# Design review: a minibinder for an archaeal DUF211 domain-containing protein

The target is a DUF211 domain-containing protein from Archaea, and the sequence shown may be only one domain of it. The starting design is a minibinder of 64 residues with three helices. The model found no settled way for it to sit on the target, so at the outset none of its residues could be given a dependable contact. Every structure and effect described here was computed, not measured: plausible, but untested in the laboratory.

Target sequence: MAKILKIVLDILKPSEKLSSSDLVSMLVDVKGTDIVDLKVDEVDKKVETVSVVIEGSDLDLQKIQDVIAKSGASLHSIDQIKAKGNQENV

Starting design: MSFRSYLFLRQLAREMSAEEFIALHRAIVNGDTSNLSPEAREILAKYGEELKEYFAARRRRRRQ

Here is the predicted structure of the unmutated complex.
């Protein structure tokens, strides 16, 4: 089964009730996730749009989407997915 | 989208709470209506297509 190594997300989040560091912390705790990189693209008084790059050895896209929903943010789009085939060196 | 529709939707968005705005975004983008107040459900029913264009236009401006 292919393994997802990188996902790039466009997310709309509340500015005050969900900090960027809280969102990063929730995402990086998902099993299979190694790195979460969040960049704020636009800020207004009530909401922020953020670009999130998630990297890992076997990312769980469904769990990542579930975490985003529970956080109070809204996923606008999945802008990139990178996957690899099975690794043969064991 | 017309200039009058854009100005109306911008004012409507200014009057919403962040939670309502995000709930409308979820409904339009993901079909998830679980957190819509009765007032927000009426707004979605009345202006759903215009709001979809508004969110798309907002994203496009940000990307440039």
């Amino acid at each position: 089964m292919a393994k997802i190594l990188k996902i790039v997300l466009d997310i709309l989040k509340p500015s005050e009730k969900l900090s960027s560091s809280d969102l990063v912390s929730m995402l990086v705790d998902v099993k299979g996730t190694d790195i979460v990189d969040l960049k704020v693209d636009e800020v207004d008084k009530k909401v922020e749009t953020v670009s999130v790059v998630i990297e890992g050895s076997d990312l769980d896209l469904q769990k990542i989407q579930d975490v985003i929903a529970k956080s109070g943010a809204s996923l606008h789009s999945i802008d990139q997915i990178k996957a690899k085939g099975n690794q043969e060196n064991v | 989208m017309s200039f009058r529709s854009y100005l109306f939707l911008r004012q409507l968005a200014r009057e919403m709470s962040a939670e309502e705005f995000i709930a409308l975004h979820r409904a339009i983008v993901n079909g998830d209506t679980s957190n819509l107040s009765p007032e927000a459900r009426e707004i979605l029913a009345k202006y759903g297509e215009e709001l979809k264009e508004y969110f798309a236009a907002r994203r496009r401006r940000r990307r440039q």

Each trial below applied its swaps to the best design so far, which at first was the starting design.

## Trial 1: H25M and R62Q

Once H25M and R62Q were in the sequence, affinity was predicted to be lower, so the starting design remained the best design so far. H25 sits in the binder's helix 2 and R62 in helix 3. H25M trades a polar ring for a flexible nonpolar chain, and R62Q removes a positive charge. With no dependable pose before or after, the contacts cannot say which change mattered.

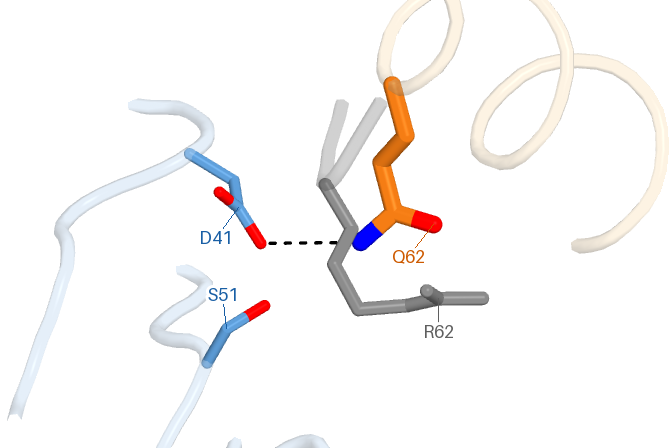
R62Q with the target's D41 and S51, the old side chain in gray, the new one in orange and the target's residues in blue. Throughout, dashed lines are the polar contacts of just the one model drawn; the description keeps to bonds found in a majority of the models.

## Trial 2: E19K, F21L and R63M

Scored the E19K, F21L and R63M variant; predicted verdict, inconsequential. None of the three was carried forward. E19K reverses a charge in helix 2, F21L replaces an aromatic ring there with a smaller nonpolar chain, and R63M removes a charge near the end of helix 3. The pose stayed unresolved, so the contacts offer no explanation.

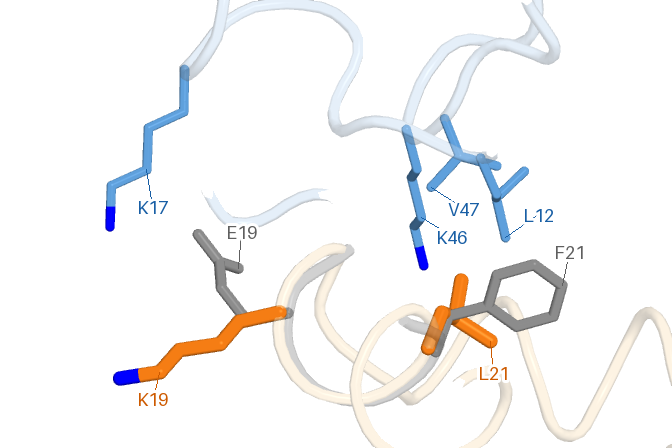
F21L and E19K beside the target's L12, K17, K46 and V47.

## Trial 3: F21I and L51A

The predicted grip of the F21I and L51A variant on the target tightened by a large margin, and both swaps were carried forward. The model now gave a usable pose. In helix 2, the binder's I21 lay against the target's K46 and V47, while A51 in helix 3 had no lasting contact with the target. A compact, branched nonpolar chain probably suits V47, but the two swaps came together, so neither can claim the gain.

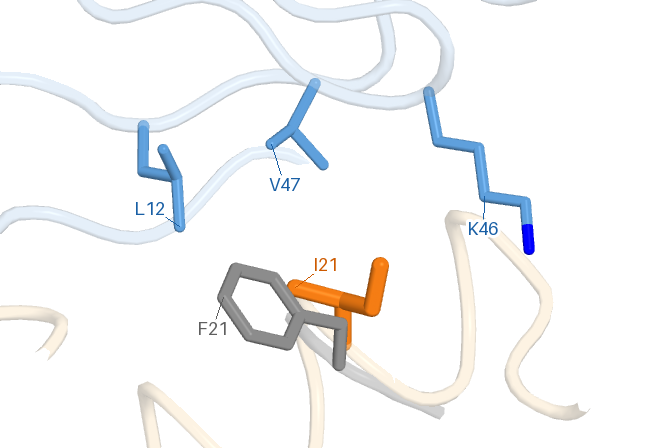
F21I beside the target's L12, K46 and V47.

## Trial 4: R26M and R58S

Should the binder carry R26M and R58S, its affinity for the target was predicted to hold steady; neither swap was kept. In helix 2, R26 had hydrogen-bonded through its side chain to the backbone of the target's A69 and A73 and rested on A69 and S74; M26 kept only S74. In helix 3, R58 had formed salt bridges with the target's E42 and D44 and a hydrogen bond to T49, all lost with S58. The whole pose shifted, and the binder's M1 gained contacts with D10, T49 and H76, which may have offset the losses.

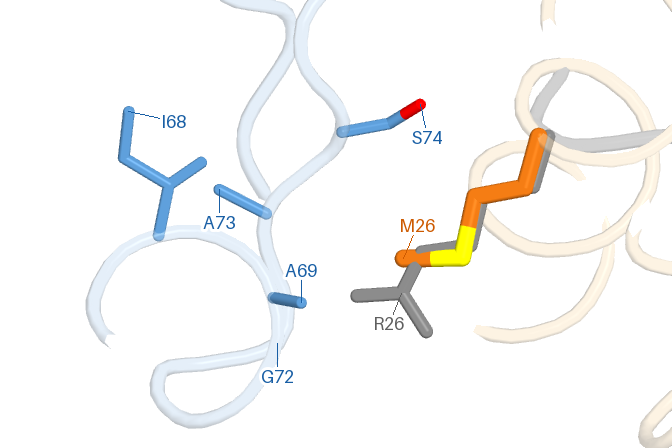
R26M beside the target's I68, A69, G72, A73 and S74.

## Trial 5: F55W and R59K

In this binder, F55W and R59K together were predicted not to alter binding, and the best design so far stood. Both positions are in helix 3. W55 covered the target's L12 just as F55 had, one aromatic ring replacing another. K59 preserved R59's salt bridges with D10 and D79, its hydrogen bond to S77 and its packing against H76. Keeping both the aromatic character and the positive charge probably explains the small effect.

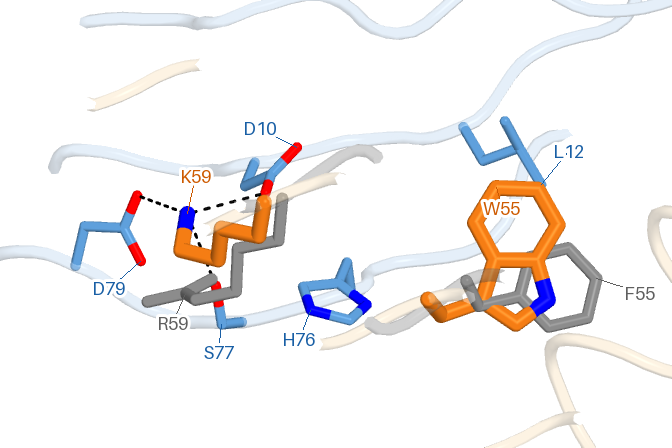
R59K and F55W beside the target's D10, L12, H76, S77 and D79.

## Trial 6: E20D and R59K

Once E20D and R59K were in the sequence, affinity was predicted to be higher, and both were carried forward. In helix 2, residue 20 touched nothing on the target as either glutamate or aspartate. K59 again held the target's D10 and D79 through salt bridges and S77 through a hydrogen bond, though its packing moved from H76 to D10. These contacts do not account for the gain, and R59K had made little difference alongside F55W.

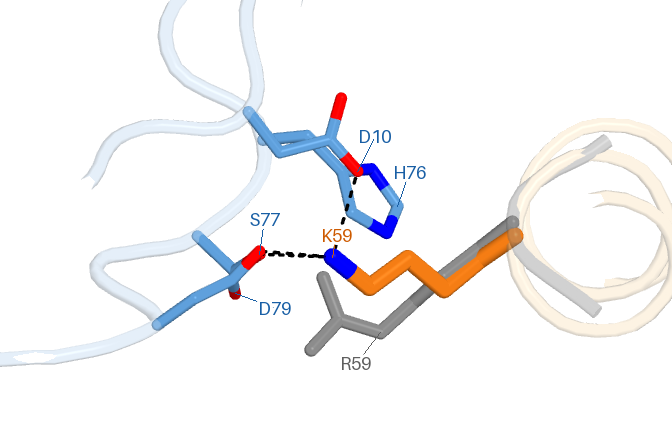
R59K beside the target's D10, H76, S77 and D79.

## Trial 7: E19K, K59Q and R62E

Scored the E19K, K59Q and R62E variant; predicted verdict, detrimental. All three were dropped. E19 had paired with the target's K17, and K19 did not. K59's salt bridges with D10 and D79 vanished with the uncharged Q59, which rested on H76 instead. R62 had bridged the target's D10 and D41; E62 placed a negative charge near D10. Each swap worked against the local charge, which probably explains the fall, though their shares cannot be separated.

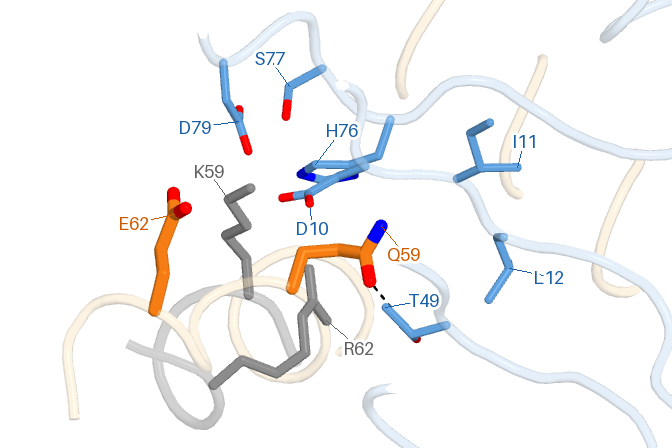
K59Q and R62E beside the target's D10, I11, L12, T49, H76, S77 and D79.

## Trial 8: N30S, R58K and R62F

The predicted grip of the N30S, R58K and R62F variant on the target loosened severely, and the best design so far was unchanged. In helix 2, N30's side chain had hydrogen-bonded to the backbone of the target's L75; S30 made no lasting contact. K58 kept the salt bridges with E42 and D44 but not R58's hydrogen bond to T49. F62 lay against D41, E42 and T49, yet could not replace R62's salt bridges. The lost charge at 62 is a likely contributor, not a proven cause.

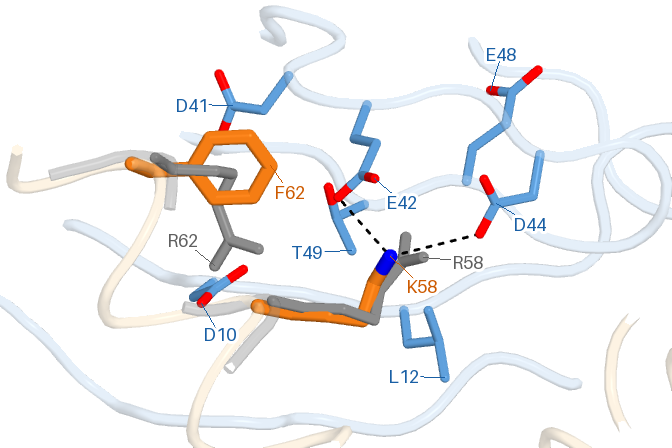
R58K and R62F beside the target's D10, L12, D41, E42, D44, E48 and T49.

## Trial 9: R26F, Y54F and K59L

Should the binder carry R26F, Y54F and K59L, its affinity for the target was predicted to fall steeply; none was kept. F26 lost R26's side-chain hydrogen bonds to the backbone of A69 and A73, leaving a hydrogen bond from its own backbone to S74. In helix 3, F54 gave up a faint contact with D44. L59 rested on T49 and H76 but lost K59's links to D10, D79 and S77. Putting a nonpolar chain beside two acids probably hurt, though the three swaps were not tested apart.

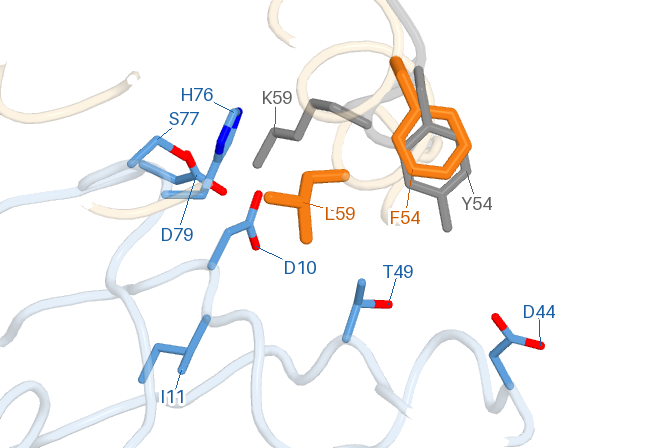
K59L and Y54F beside the target's D10, I11, D44, T49, H76, S77 and D79.

## Trial 10: R26V and R62H

In this binder, R26V and R62H together were predicted to reduce binding, and R26 and R62 stayed. V26 only grazed the target's S74, where R26 had also held the backbone of A69 and A73. H62 still lay against D41 and T49 but formed no salt bridge with D10 or D41. A shorter chain at 26 and a weaker positive charge at 62 could both have contributed.

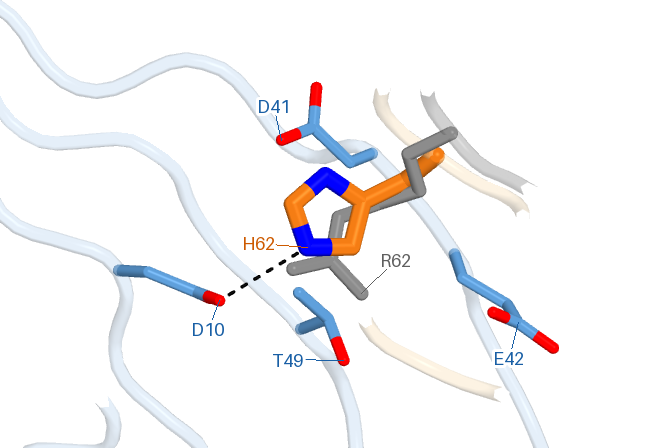
R62H beside the target's D10, D41, E42 and T49.

## Trial 11: I21M and R26D

Once I21M and R26D were in the sequence, affinity was predicted to be far lower, so neither went forward. M21 kept its place against the target's V47 but lost K46. D26 contacted S74, including by a hydrogen bond, but gave up R26's hold on the backbone of A69 and A73. Contacts from F55 to L12 and from R58 to E42 also disappeared. Reversing the charge at 26 may have contributed, but the pair does not show which swap did more.

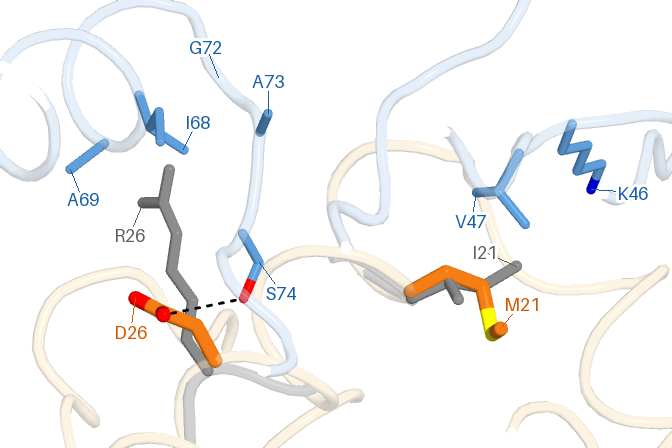
R26D and I21M beside the target's K46, V47, I68, A69, G72, A73 and S74.

## Trial 12: R26K and V29S

Scored the R26K and V29S variant; predicted verdict, strongly detrimental. Both swaps were left behind. K26 kept a side-chain hydrogen bond to the backbone of the target's A69 and its packing on S74, but lost the bond to A73. Further along helix 2, V29 had rested firmly on H76; S29 made only slight contact with L75 and H76. A small polar residue probably covers H76 less well than valine, but the two effects remain entangled.

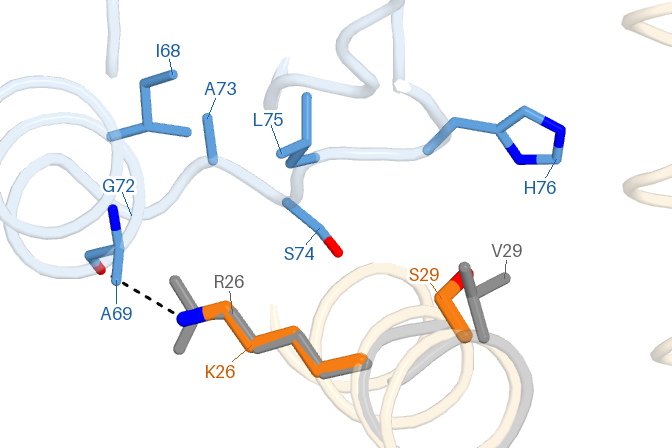
R26K and V29S beside the target's I68, A69, G72, A73, S74, L75 and H76.

## Trial 13: A13L, R26M and F55W

The predicted grip of the A13L, R26M and F55W variant on the target tightened, and all three swaps were carried forward. In helix 1, residue 13 lost its backbone hydrogen bond to the target's K46, but neighboring R14 gained one. M26 kept S74 without the arginine's hydrogen bonds, while N30 gained one to S74. W55 covered L12 as F55 had. The contacts show a mixture of gains and losses, and do not single out a cause.

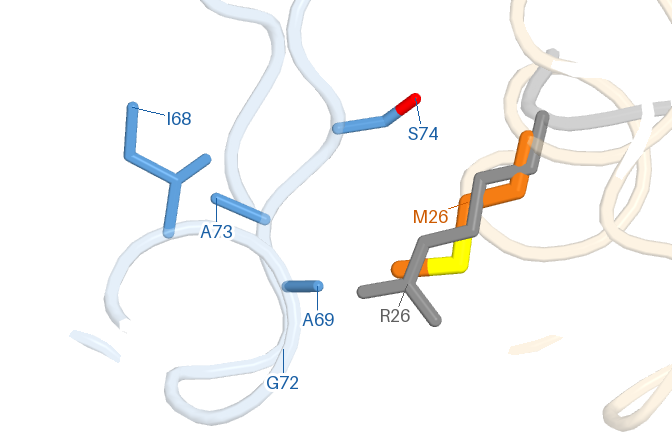
R26M beside the target's I68, A69, G72, A73 and S74.

## Trial 14: R14S, A18D and R58Y

Should the binder carry R14S, A18D and R58Y, its affinity for the target was predicted to fall sharply; the best design so far was retained. S14 kept the backbone hydrogen bond to K46. In helix 2, D18 even added a salt bridge with K17 while still touching K46. Y58 lost the salt bridges with E42 and D44, gaining contact with T49. That lost charge may have mattered, but S58 had lost the same bridges in trial 4 without a predicted fall, so the cause stays open.

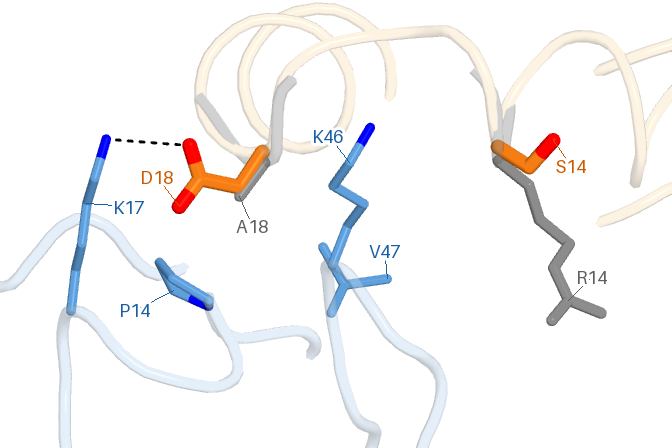
A18D and R14S beside the target's P14, K17, K46 and V47.

## Trial 15: E15Q and E49P

In this binder, E15Q and E49P together were predicted not to alter binding, and neither was adopted. In helix 1, residue 15 only skimmed the target's K46, with or without its charge. Residue 49, in helix 3, had no lasting contact either way. Little was at stake at the interface.

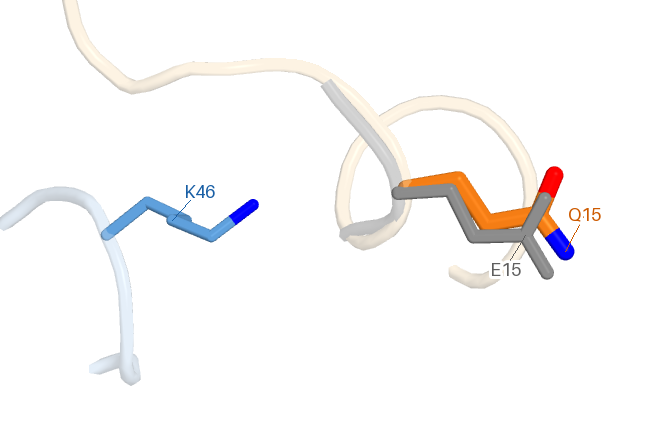
E15Q beside the target's K46.

## Trial 16: F3E and E50L

Once F3E and E50L were in the sequence, affinity was predicted to be essentially unchanged, and the best design so far stood. F3E puts a charge in place of an aromatic ring in helix 1; E50L does the reverse kind of exchange in helix 3, charged to nonpolar. Neither position met the target before or after, which fits the flat result.

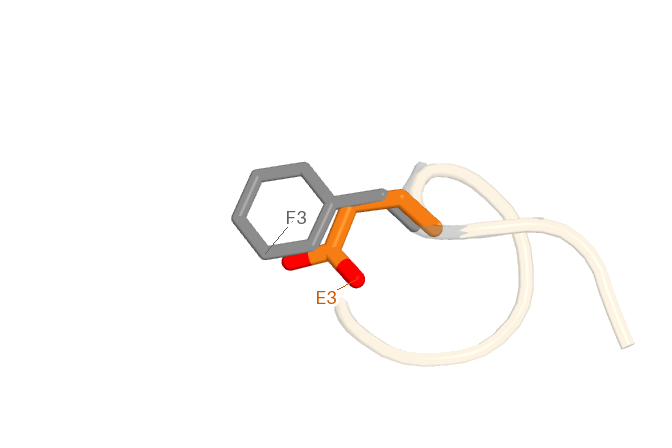
F3E, with no target residue close enough to be drawn.

## Trial 17: L7Q and E49P

Scored the L7Q and E49P variant; predicted verdict, inconsequential. Neither swap was taken up. L7Q makes a nonpolar position in helix 1 polar, and E49P puts a proline into helix 3. Both lie away from the target, so the interface had little reason to respond.

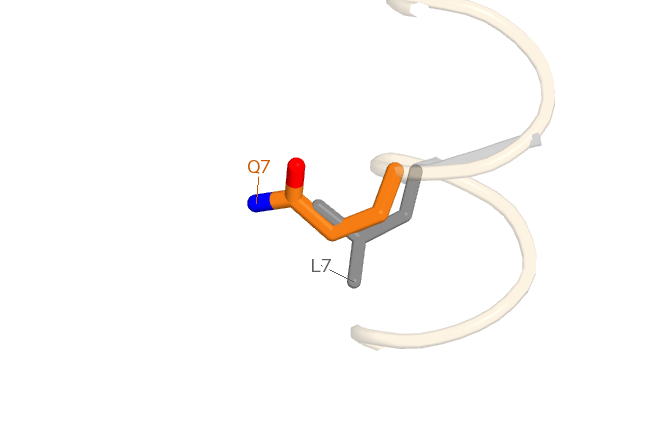
L7Q, with no target residue close enough to be drawn.

## Trial 18: A18L, E19D and R62P

The predicted grip of the A18L, E19D and R62P variant on the target loosened greatly, and all three were rejected. L18 reached more of the target than A18 had, touching P14, K17 and K46. D19 kept the negative charge but lost E19's salt bridge with K17. P62 lost every contact R62 had made with D10, E42 and T49, and nearby I22 lost K13, V47 and A73. Loss of the positive charge at 62 is a plausible contributor, but not an isolated one.

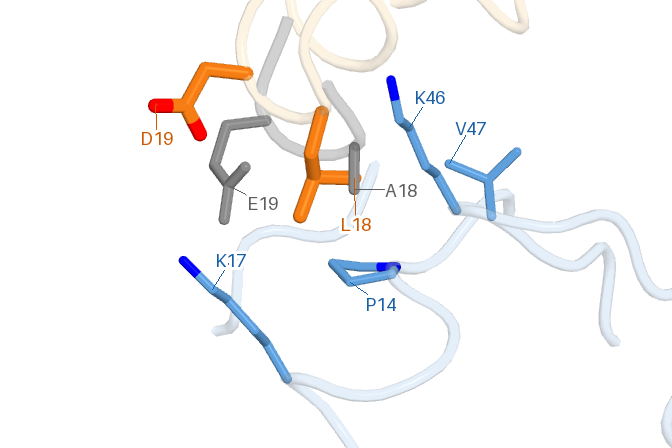
A18L and E19D beside the target's P14, K17, K46 and V47.

## Trial 19: F3E, R10K and Q11N

Should the binder carry F3E, R10K and Q11N, its affinity for the target was predicted to hold steady, and none was carried forward. All three positions are in helix 1 and out of the target's reach. R10K keeps its charge and Q11N its polarity. Only a small contact between R58 and the target's E42 appeared elsewhere.

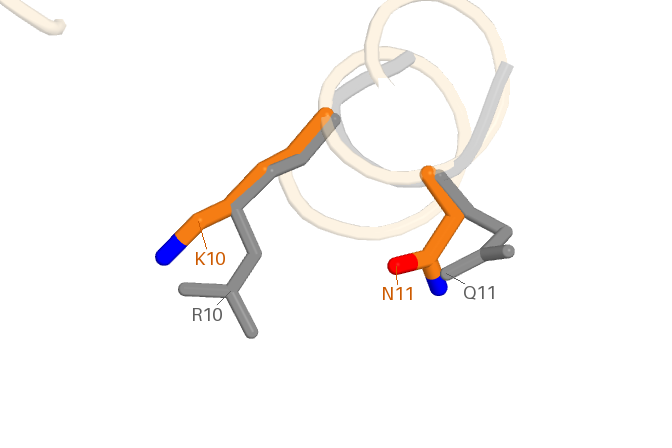
R10K and Q11N, with no target residue close enough to be drawn.

## The best design overall

The best design overall was the one from trial 13, carrying A13L, E20D, F21I, R26M, L51A, F55W and R59K. It was predicted to bind far better than the starting design, with a well-defined pose.

Best design: MSFRSYLFLRQLLREMSAEDIIALHMAIVNGDTSNLSPEAREILAKYGEEAKEYWAARKRRRRQ

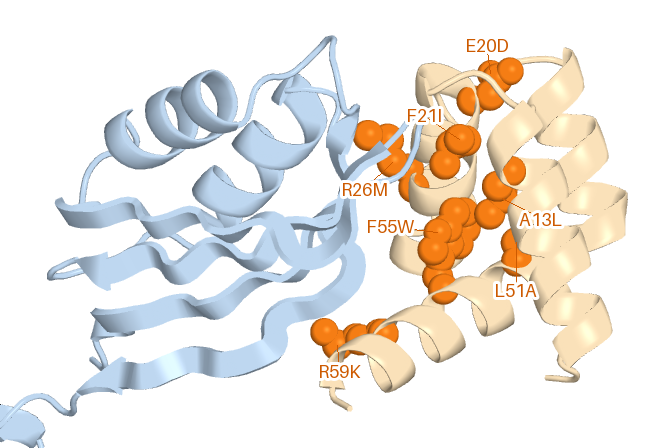
The whole complex, target in pale blue and binder in pale orange, with the side chains that differ from the start as orange spheres.

## What this target wants from a binder

The predictions favor a nonpolar helix 2 face with a few polar anchors, beside a positively charged helix 3. On helix 2, I22 meets the target's L12, K13, P14, V47 and A73, and I21 meets K46 and V47. V29 covers H76. H25 and N30 supply hydrogen bonds around S74 to H76. At 26, methionine was the only replacement in a trial that improved; valine, phenylalanine, aspartate and lysine all appeared in losing combinations.

On helix 3, the target's acids call for positive charge. Residue 59 should be lysine or arginine, facing D10 and D79. Arginine at 62 is the most consistent preference: glutamine, glutamate, phenylalanine, histidine and proline all came with predicted losses, though never alone. Positive charge at 58 suits E42 and D44, but the evidence is less clear. At 55, an aromatic ring covers L12, and phenylalanine and tryptophan both serve.

The predictions advise against negative or nonpolar side chains facing D10, D41 and E42. They also favor keeping E19 opposite K17 and a small residue at 18, although those swaps were tested only in company. Positions 3, 7, 10, 11, 49 and 50 lie off the interface and tolerated the swaps tried, so they offer room for other needs.